Client: The target is the molybdopterin synthase sulfur carrier subunit from Corynebacterium otitidis.

Target sequence: MAVVVRLYAGAREAAGAERVVIDHPPETLGGLVAELSRRGGATQAGTGIAEVLSRCSFLGDGRRLDEDAALGGVSTVDVMPPFAGG

Starting minibinder: PSLVEEVDKMSPEELIKFLEKLIKKVKNPDAKEMLKVLLKLIKKNPDDIDFVKPWLKQIIKQFFQ

The predicted pose of the binder on its target:
Amino acid sequence: MAVVVRLYAGAREAAGAERVVIDHPPETLGGLVAELSRRGGATQAGTGIAEVLSRCSFLGDGRRLDEDAALGGVSTVDVMPPFAGG
Amino acid sequence: PSLVEEVDKMSPEELIKFLEKLIKKVKNPDAKEMLKVLLKLIKKNPDDIDFVKPWLKQIIKQFFQ
């Protein structure tokens, strides 16, 4: 099952895309974050995507996901950067 | 009191109605989509209200101040 990753604000900037489709998603959110980090990218300020993602919250089909959350049955992951860009 | 202060006092049900109004008024596509995600979140899990309120306050400051 593919997962559509939607990225907003600083996360979109760091990834260079507002949407990424992962055809063979990892079993957990942590694995998905590692996959996104491997693809690379940085904000205009030079903050790397791995650091940006470490500060984000992740929603799977409207539910908050923690690092070990299973992605089975999840269609969309929304990457929500922290408030106030801090 | 400001809208920002009113958001802090809102129940999950009040936030849902407020988000529905904001989604209709906000023209920035990025903000609109994030508001839709937050609406879906609070409807499914009201305990995430502490995540939703800071986002709402920033949007109010940017678009209604």
């Amino acid at each position: 099952m593919a997962v559509v990753v939607r990225l907003y604000a600083g996360a979109r900037e760091a990834a260079g895309a507002e949407r990424v489709v992962i055809d063979h998603p990892p079993e957990t959110l942590g694995g998905l974050v590692a996959e996104l980090s491997r693809r690379g990218g940085a904000t205009q300020a030079g903050t790397g995507i791995a650091e940006v993602l470490s500060r984000c919250s992740f929603l799977g089909d409207g539910r908050r996901l923690d690092e070990d959350a299973a992605l089975g049955g999840v269609s969309t992951v929304d990457v929500m950067p922290p408030f106030a860009g801090g | 009191p400001s809208l920002v202060e009113e958001v802090d006092k809102m129940s999950p049900e009040e936030l849902i109605k407020f988000l529905e109004k904001l989604i209709k008024k906000v023209k920035n596509p990025d903000a609109k989509e994030m508001l839709k995600v937050l609406l879906k979140l609070i409807k499914k899990n009201p305990d995430d209200i502490d995540f939703v309120k800071p986002w709402l306050k920033q949007i109010i400051k940017q678009f209604f101040q």

Consultant: The structures and binding effects, however believable, are all computed rather than measured.

Client: What does P54K do? The binder's P54, in helix 4, has no lasting contact with the target.

Consultant: It is predicted to be neutral, so the starting design remains the current lead. Lysine finds no partner either. Elsewhere, binder D30 settles against target Y8 and binder M34 against target P81, without apparent benefit.

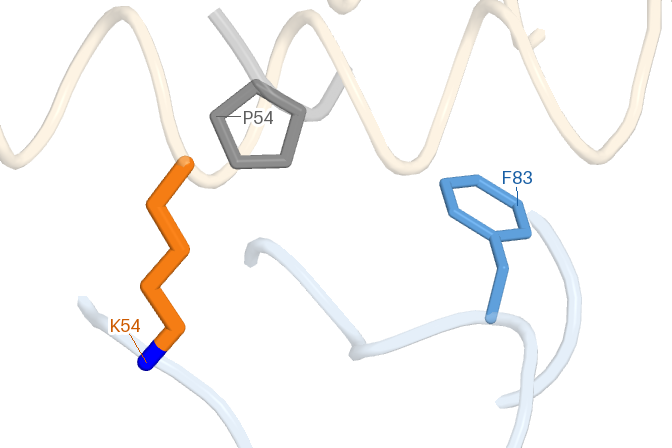
P54K near target F83, with the old side chain gray, the new one orange and target residues blue. Only one of the repeated predictions is pictured each time, with dashes for its possible hydrogen bonds; some don't hold up in repeat predictions, and the text doesn't count them.

Client: And F51R? The binder's F51, also in helix 4, rests against target S57 and R64.

Consultant: It ranks worse and is dropped. No reliable binding arrangement emerges, probably because a nonpolar ring gives way to a positive charge beside the target's own arginine.

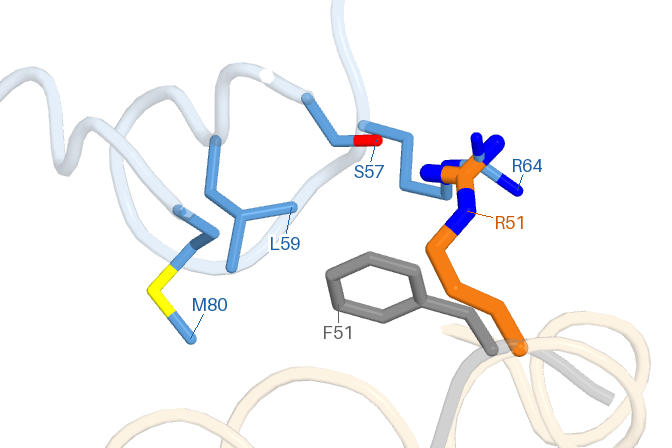
F51R overlaid on the earlier design's pose, with target S57, L59, R64 and M80.

Client: What about E20K, at a helix 2 position that doesn't engage the target?

Consultant: The charge reversal is predicted to be tolerated, but isn't kept. Lysine also stays clear of the target, which may explain the indifference.

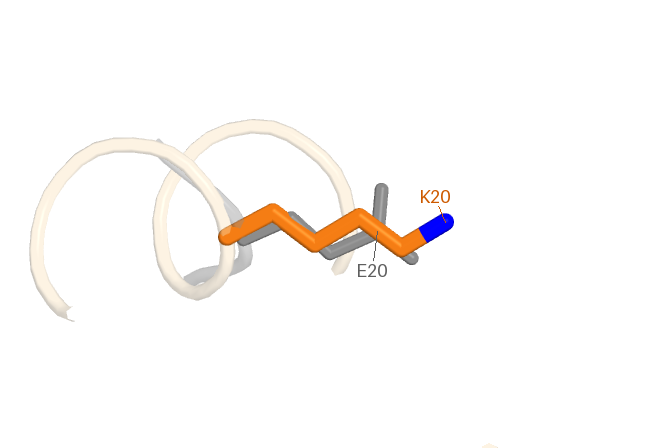
E20K, with no target residue near enough to show.

Client: How does M34F/L41H fare? In binder helix 3, M34 lies against target Y8 and M80, and L41 against target L59 and R63.

Consultant: The predicted effect is negative, and the current lead stands. The binder's placement becomes uncertain. A rigid ring may fit poorly where methionine could flex, or histidine may be too polar for target L59.

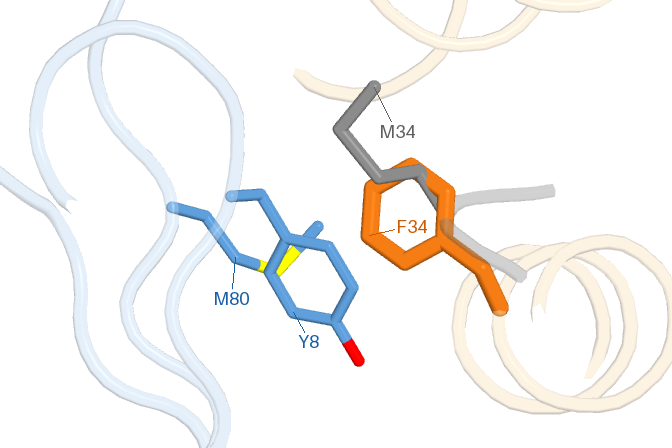
M34F beside target Y8 and M80.

Client: Next is D48E/W55M. Binder D48, in a loop, packs and forms a salt bridge with target R64. W55, in helix 4, covers target M80, P81 and F83.

Consultant: This ranks higher and becomes the current lead. E48 keeps the salt bridge, while M55 packs against target M80 alone. Glutamate's reach or methionine's flexibility could allow a more comfortable fit, though neither substitution is isolated.

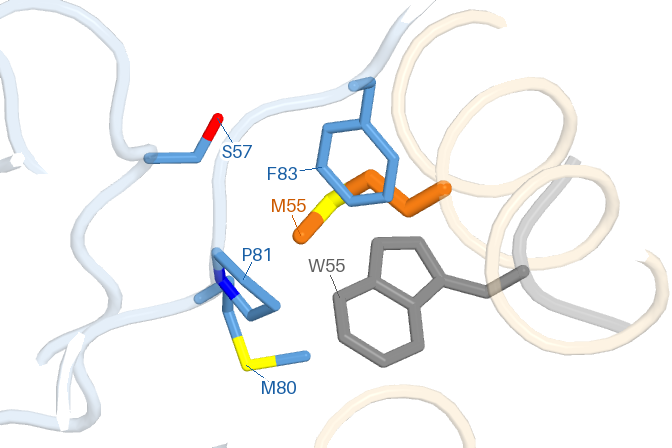
W55M among target S57, M80, P81 and F83.

Client: What of L41Q/F51M/K61A? Binder L41 now meets target L59, G62 and R63, and F51 meets target S57, L59 and R64. The binder's K61, in helix 4, has no regular partner.

Consultant: The set is predicted to be severely deleterious and is discarded. No dependable complex is modelled. Altering two nonpolar residues around target L59 seems a likelier cause than losing the lysine.

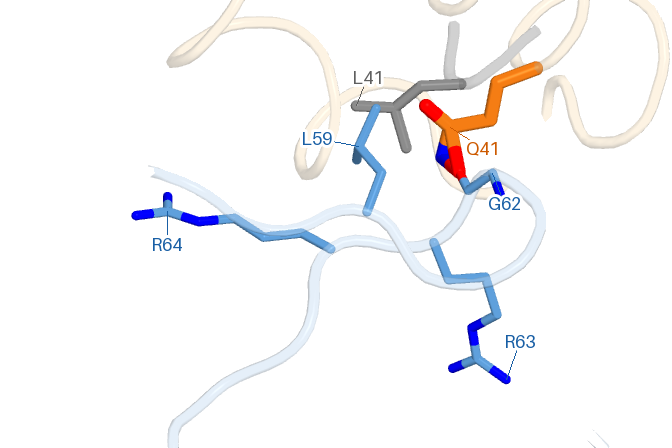
L41Q with target L59, G62, R63 and R64.

Client: How about P54Y, replacing that unengaged proline in helix 4?

Consultant: It is predicted to be beneficial and joins the current lead. Tyrosine makes no persistent target contact, though binder D30 now packs against target A9 and binder V37 against target Y8. The contacts don't really explain the gain. Since lysine here was neutral, removing proline seems insufficient by itself.

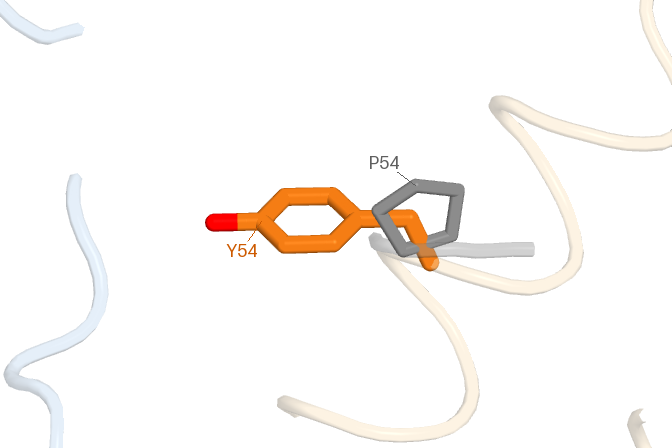
P54Y, with no target residue within drawing distance.

Client: And E33Y/K44P, in helix 3? Binder E33 forms a salt bridge with target R6 and leans on target Y8. K44 hydrogen-bonds to the backbone of target D61.

Consultant: The pair ranks far lower and is abandoned. Its docking is unresolved. Tyrosine cannot form the salt bridge, while proline loses the side-chain hydrogen bond and may distort the helix.

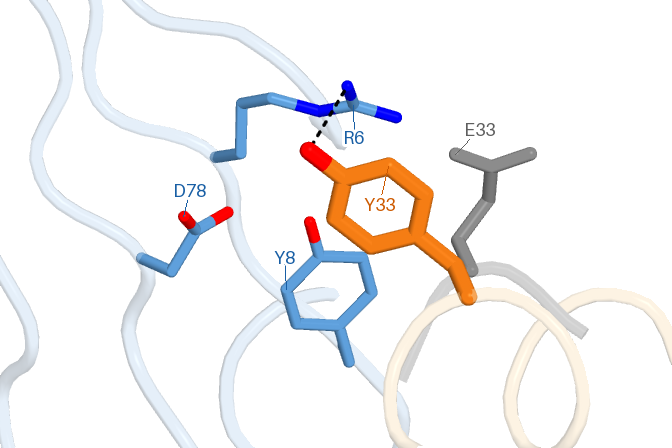
E33Y facing target R6, Y8 and D78.

Client: Does K61R matter, given that the binder's K61 has no stable target contact?

Consultant: Its predicted effect is negligible, so lysine stays. Arginine preserves the charge and likewise finds no partner.

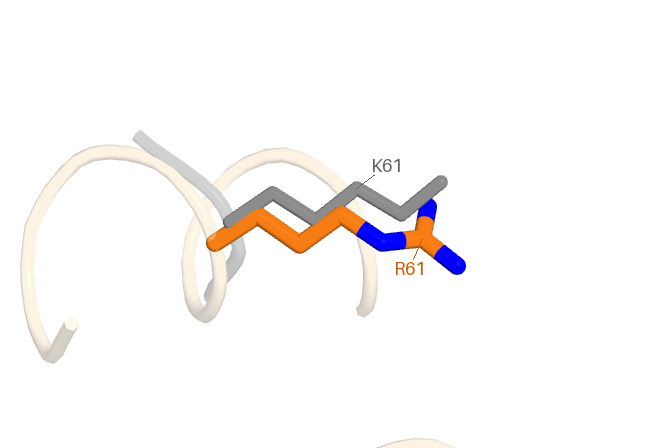
K61R, with no target residue close by.

Client: What happens with K44N/F63H? Binder K44 has its hydrogen bond to the target D61 backbone, and F63, in helix 4, just grazes target A9.

Consultant: It ranks worse and is not adopted. Neither new side chain holds a target contact, and binder M55 loses the packing it has on target F83 in the current lead. Either substitution could be responsible.

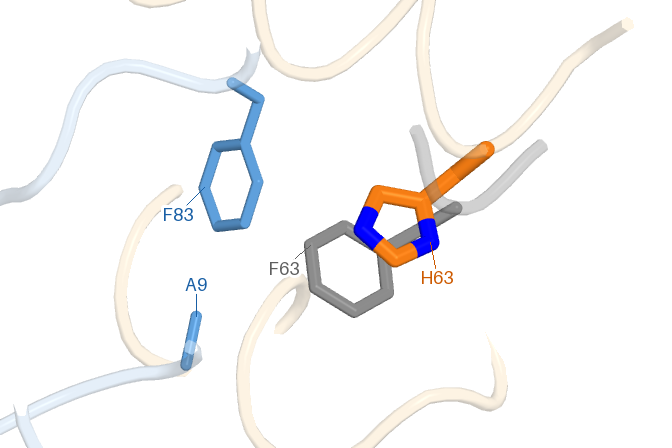
F63H near target A9 and F83.

Client: Then F51D/Q62G, in helix 4? Binder F51 sits against target S57, L59 and R64, and Q62 against target F83.

Consultant: The predicted effect is strongly negative, so both are dropped. No trustworthy pose appears. Aspartate might complement target R64, but cannot supply the ring's nonpolar surface. Glycine removes a packing side chain and may loosen the helix.

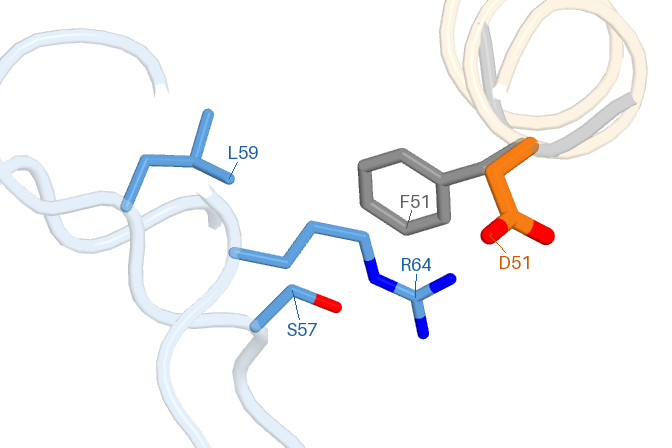
F51D superimposed on the earlier design's pose, with target S57, L59 and R64.

Client: What about Q58L? This helix 4 glutamine rests on target F83.

Consultant: It is predicted to be damaging, and glutamine stays. Leucine still meets target F83, as binder F63 now does, but binder M55 loses that ring and binder V37 loses target Y8. The branched side chain may shift the binder's seating.

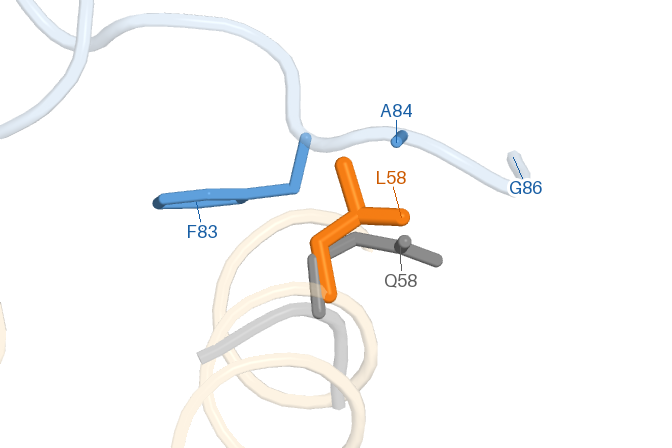
Q58L alongside target F83, A84 and G86.

Client: And L38E/K40E, in helix 3? Binder L38 touches target M80, while K40 currently has no consistent contact.

Consultant: This ranks much worse and is set aside. The prediction finds no convincing placement. E38 would press a charge against nonpolar target M80, and E40 could repel target D61.

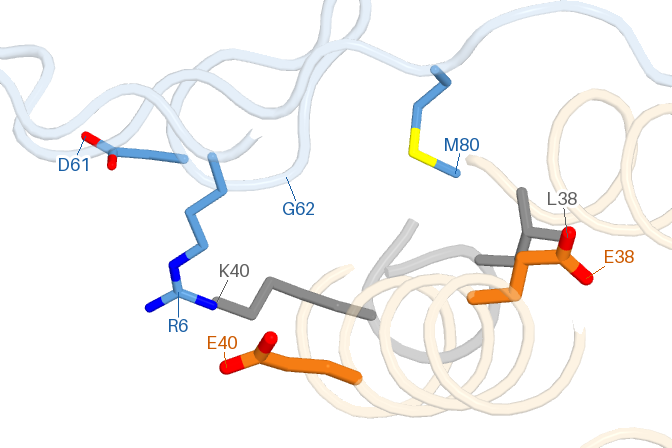
L38E/K40E with target R6, D61, G62 and M80.

Client: How does N45D do? This binder loop residue hydrogen-bonds to the backbone of target G62.

Consultant: It ranks level with the current lead and isn't kept. Aspartate loses the bond and only brushes target R63, whose opposite charge may compensate.

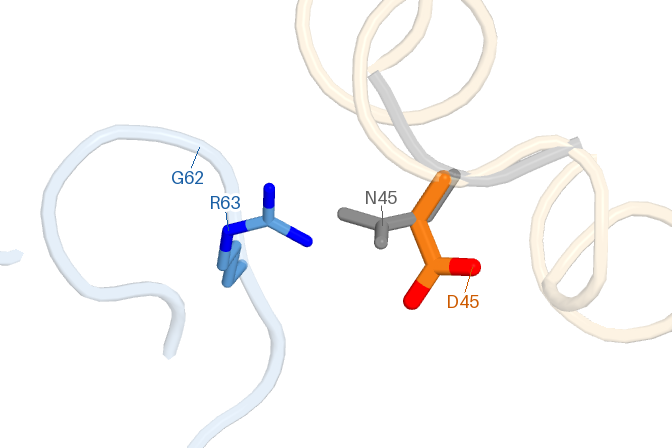
N45D next to target G62 and R63.

Client: What about combining K44N/N45D? Binder K44 and N45 bond to the backbones of target D61 and G62, respectively.

Consultant: The combination is predicted to be advantageous and becomes the current lead. N44 takes over the bond to target G62 and packs against target R63, which D45 skims. N45D alone was neutral and K44N/F63H ranked lower, so the pairing may matter: D45 could free the backbone site for N44.

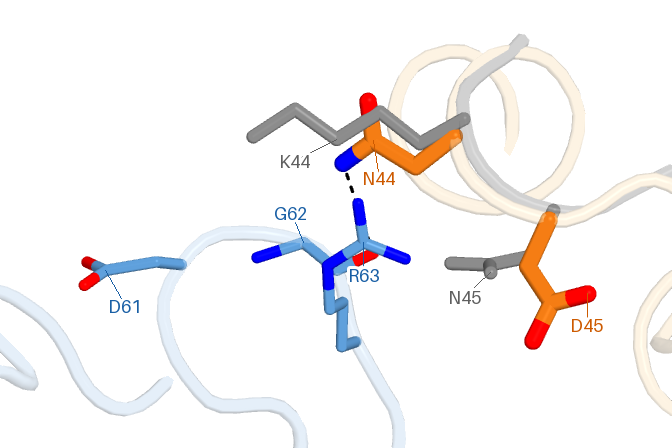
K44N/N45D along target D61, G62 and R63.

Client: And K40R? The binder's K40 now lies against target G62.

Consultant: The predicted effect is positive, and it carries forward. Arginine contacts both target D61 and G62. Its broad, positively charged tip probably suits this acidic turn, although no salt bridge is evident.

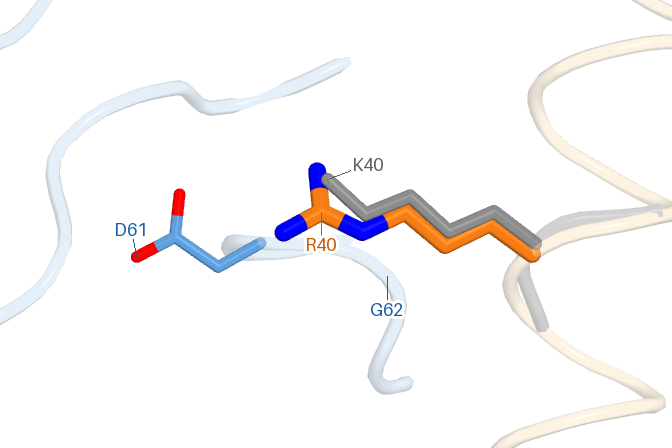
K40R beside target D61 and G62.

Client: What does D30G/V37A do in helix 3? Binder D30 packs on target A9, bonds to its backbone and forms a salt bridge with target R12. V37 nestles among target Y8, L59, D78 and M80.

Consultant: It ranks lower, leaving the current lead unchanged. G30 merely grazes target Y8, and A37 keeps only target D78. Binder R40 also loses its packing on target G62, and binder N44 its hold on target R63. Shrinking both side chains likely loosens the helix's grip.

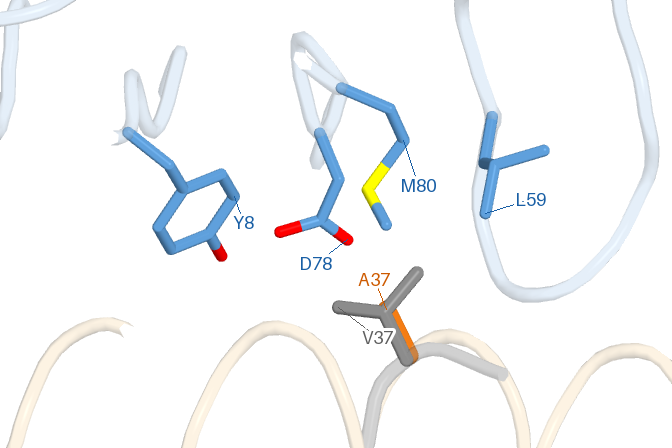
V37A among target Y8, L59, D78 and M80.

Client: How about D8S/E33K/I60V? Binder D8, in helix 1, and I60, in helix 4, don't engage the target. E33 pairs with target R6 and rests on target Y8.

Consultant: The set is predicted to be tolerated, without displacing the current lead. S8 and V60 remain unengaged. K33 keeps target Y8 and forms a salt bridge with target E18 instead, so one charge pair may stand in for the other.

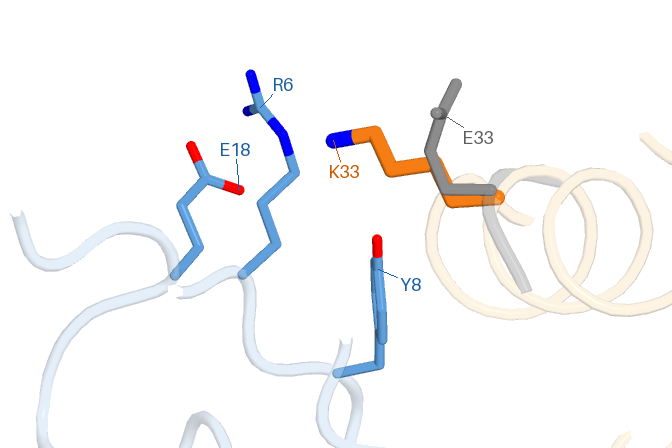
E33K with target R6, Y8 and E18.

Client: And I16K/E20K/P29R? Binder I16 and E20 are in helix 2 and P29 is in helix 3, none in sustained contact with the target.

Consultant: This ranks better and becomes the current lead. R29 forms a salt bridge with target E18, while neither lysine finds a partner. That bridge is a plausible explanation, and E20K alone was neutral earlier, but no variant isolates P29R or I16K.

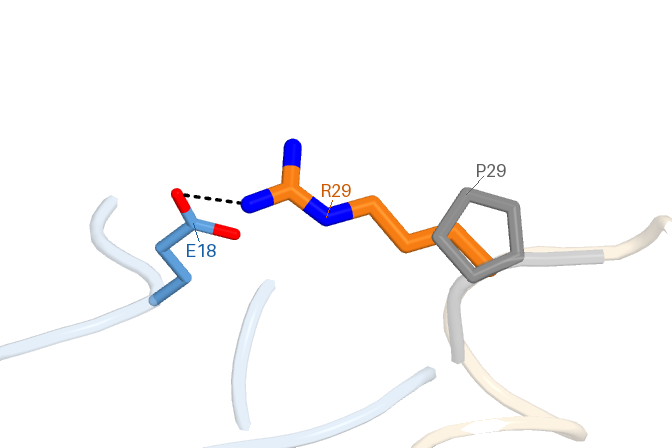
P29R and target E18.

Client: Which design is best overall?

Consultant: That one, carrying I16K/E20K/P29R/K40R/K44N/N45D/D48E/P54Y/W55M. It ranks far higher than the start, with a confidently predicted interface.

Final sequence: PSLVEEVDKMSPEELKKFLKKLIKKVKNRDAKEMLKVLLRLIKNDPDEIDFVKYMLKQIIKQFFQ

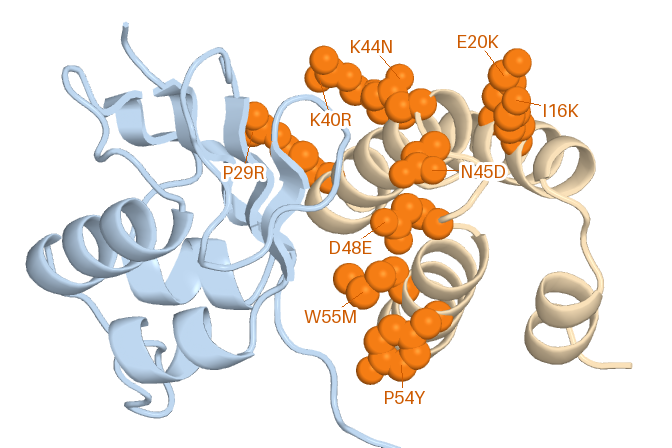
The final complex, with the target pale blue, the binder pale orange and side chains that differ from the start as orange spheres.

Client: So what does this target want from a binder?

Consultant: The predictions favor a nonpolar centre. Binder M34, V37, L38 and L41 in helix 3 cover the strand surface formed by target Y8, L59 and M80. From helix 4, aromatic F51 meets target S57 and R64, and flexible M55 meets target M80 and F83. Binder Q58, I59 and Q62 also gather around that target ring.

At the edges, they favor complementary charges: binder R29 with target E18, D30 with target R12, E33 with target R6, and E48 with target R64. The target's D61 to R63 loop suits a long basic residue at binder position 40 and a hydrogen-bonding asparagine at 44, accompanied by D45. Tyrosine at binder position 54 is favored for unclear reasons.

They argue against arginine at binder position 51 and leucine at 58. Less certainly, since these substitutions came in groups, they discourage polar or charged residues at 38, 41 and 51, a rigid ring at 34, smaller side chains at 30 and 37, an acid at 40, and proline or glycine within the contacting helices.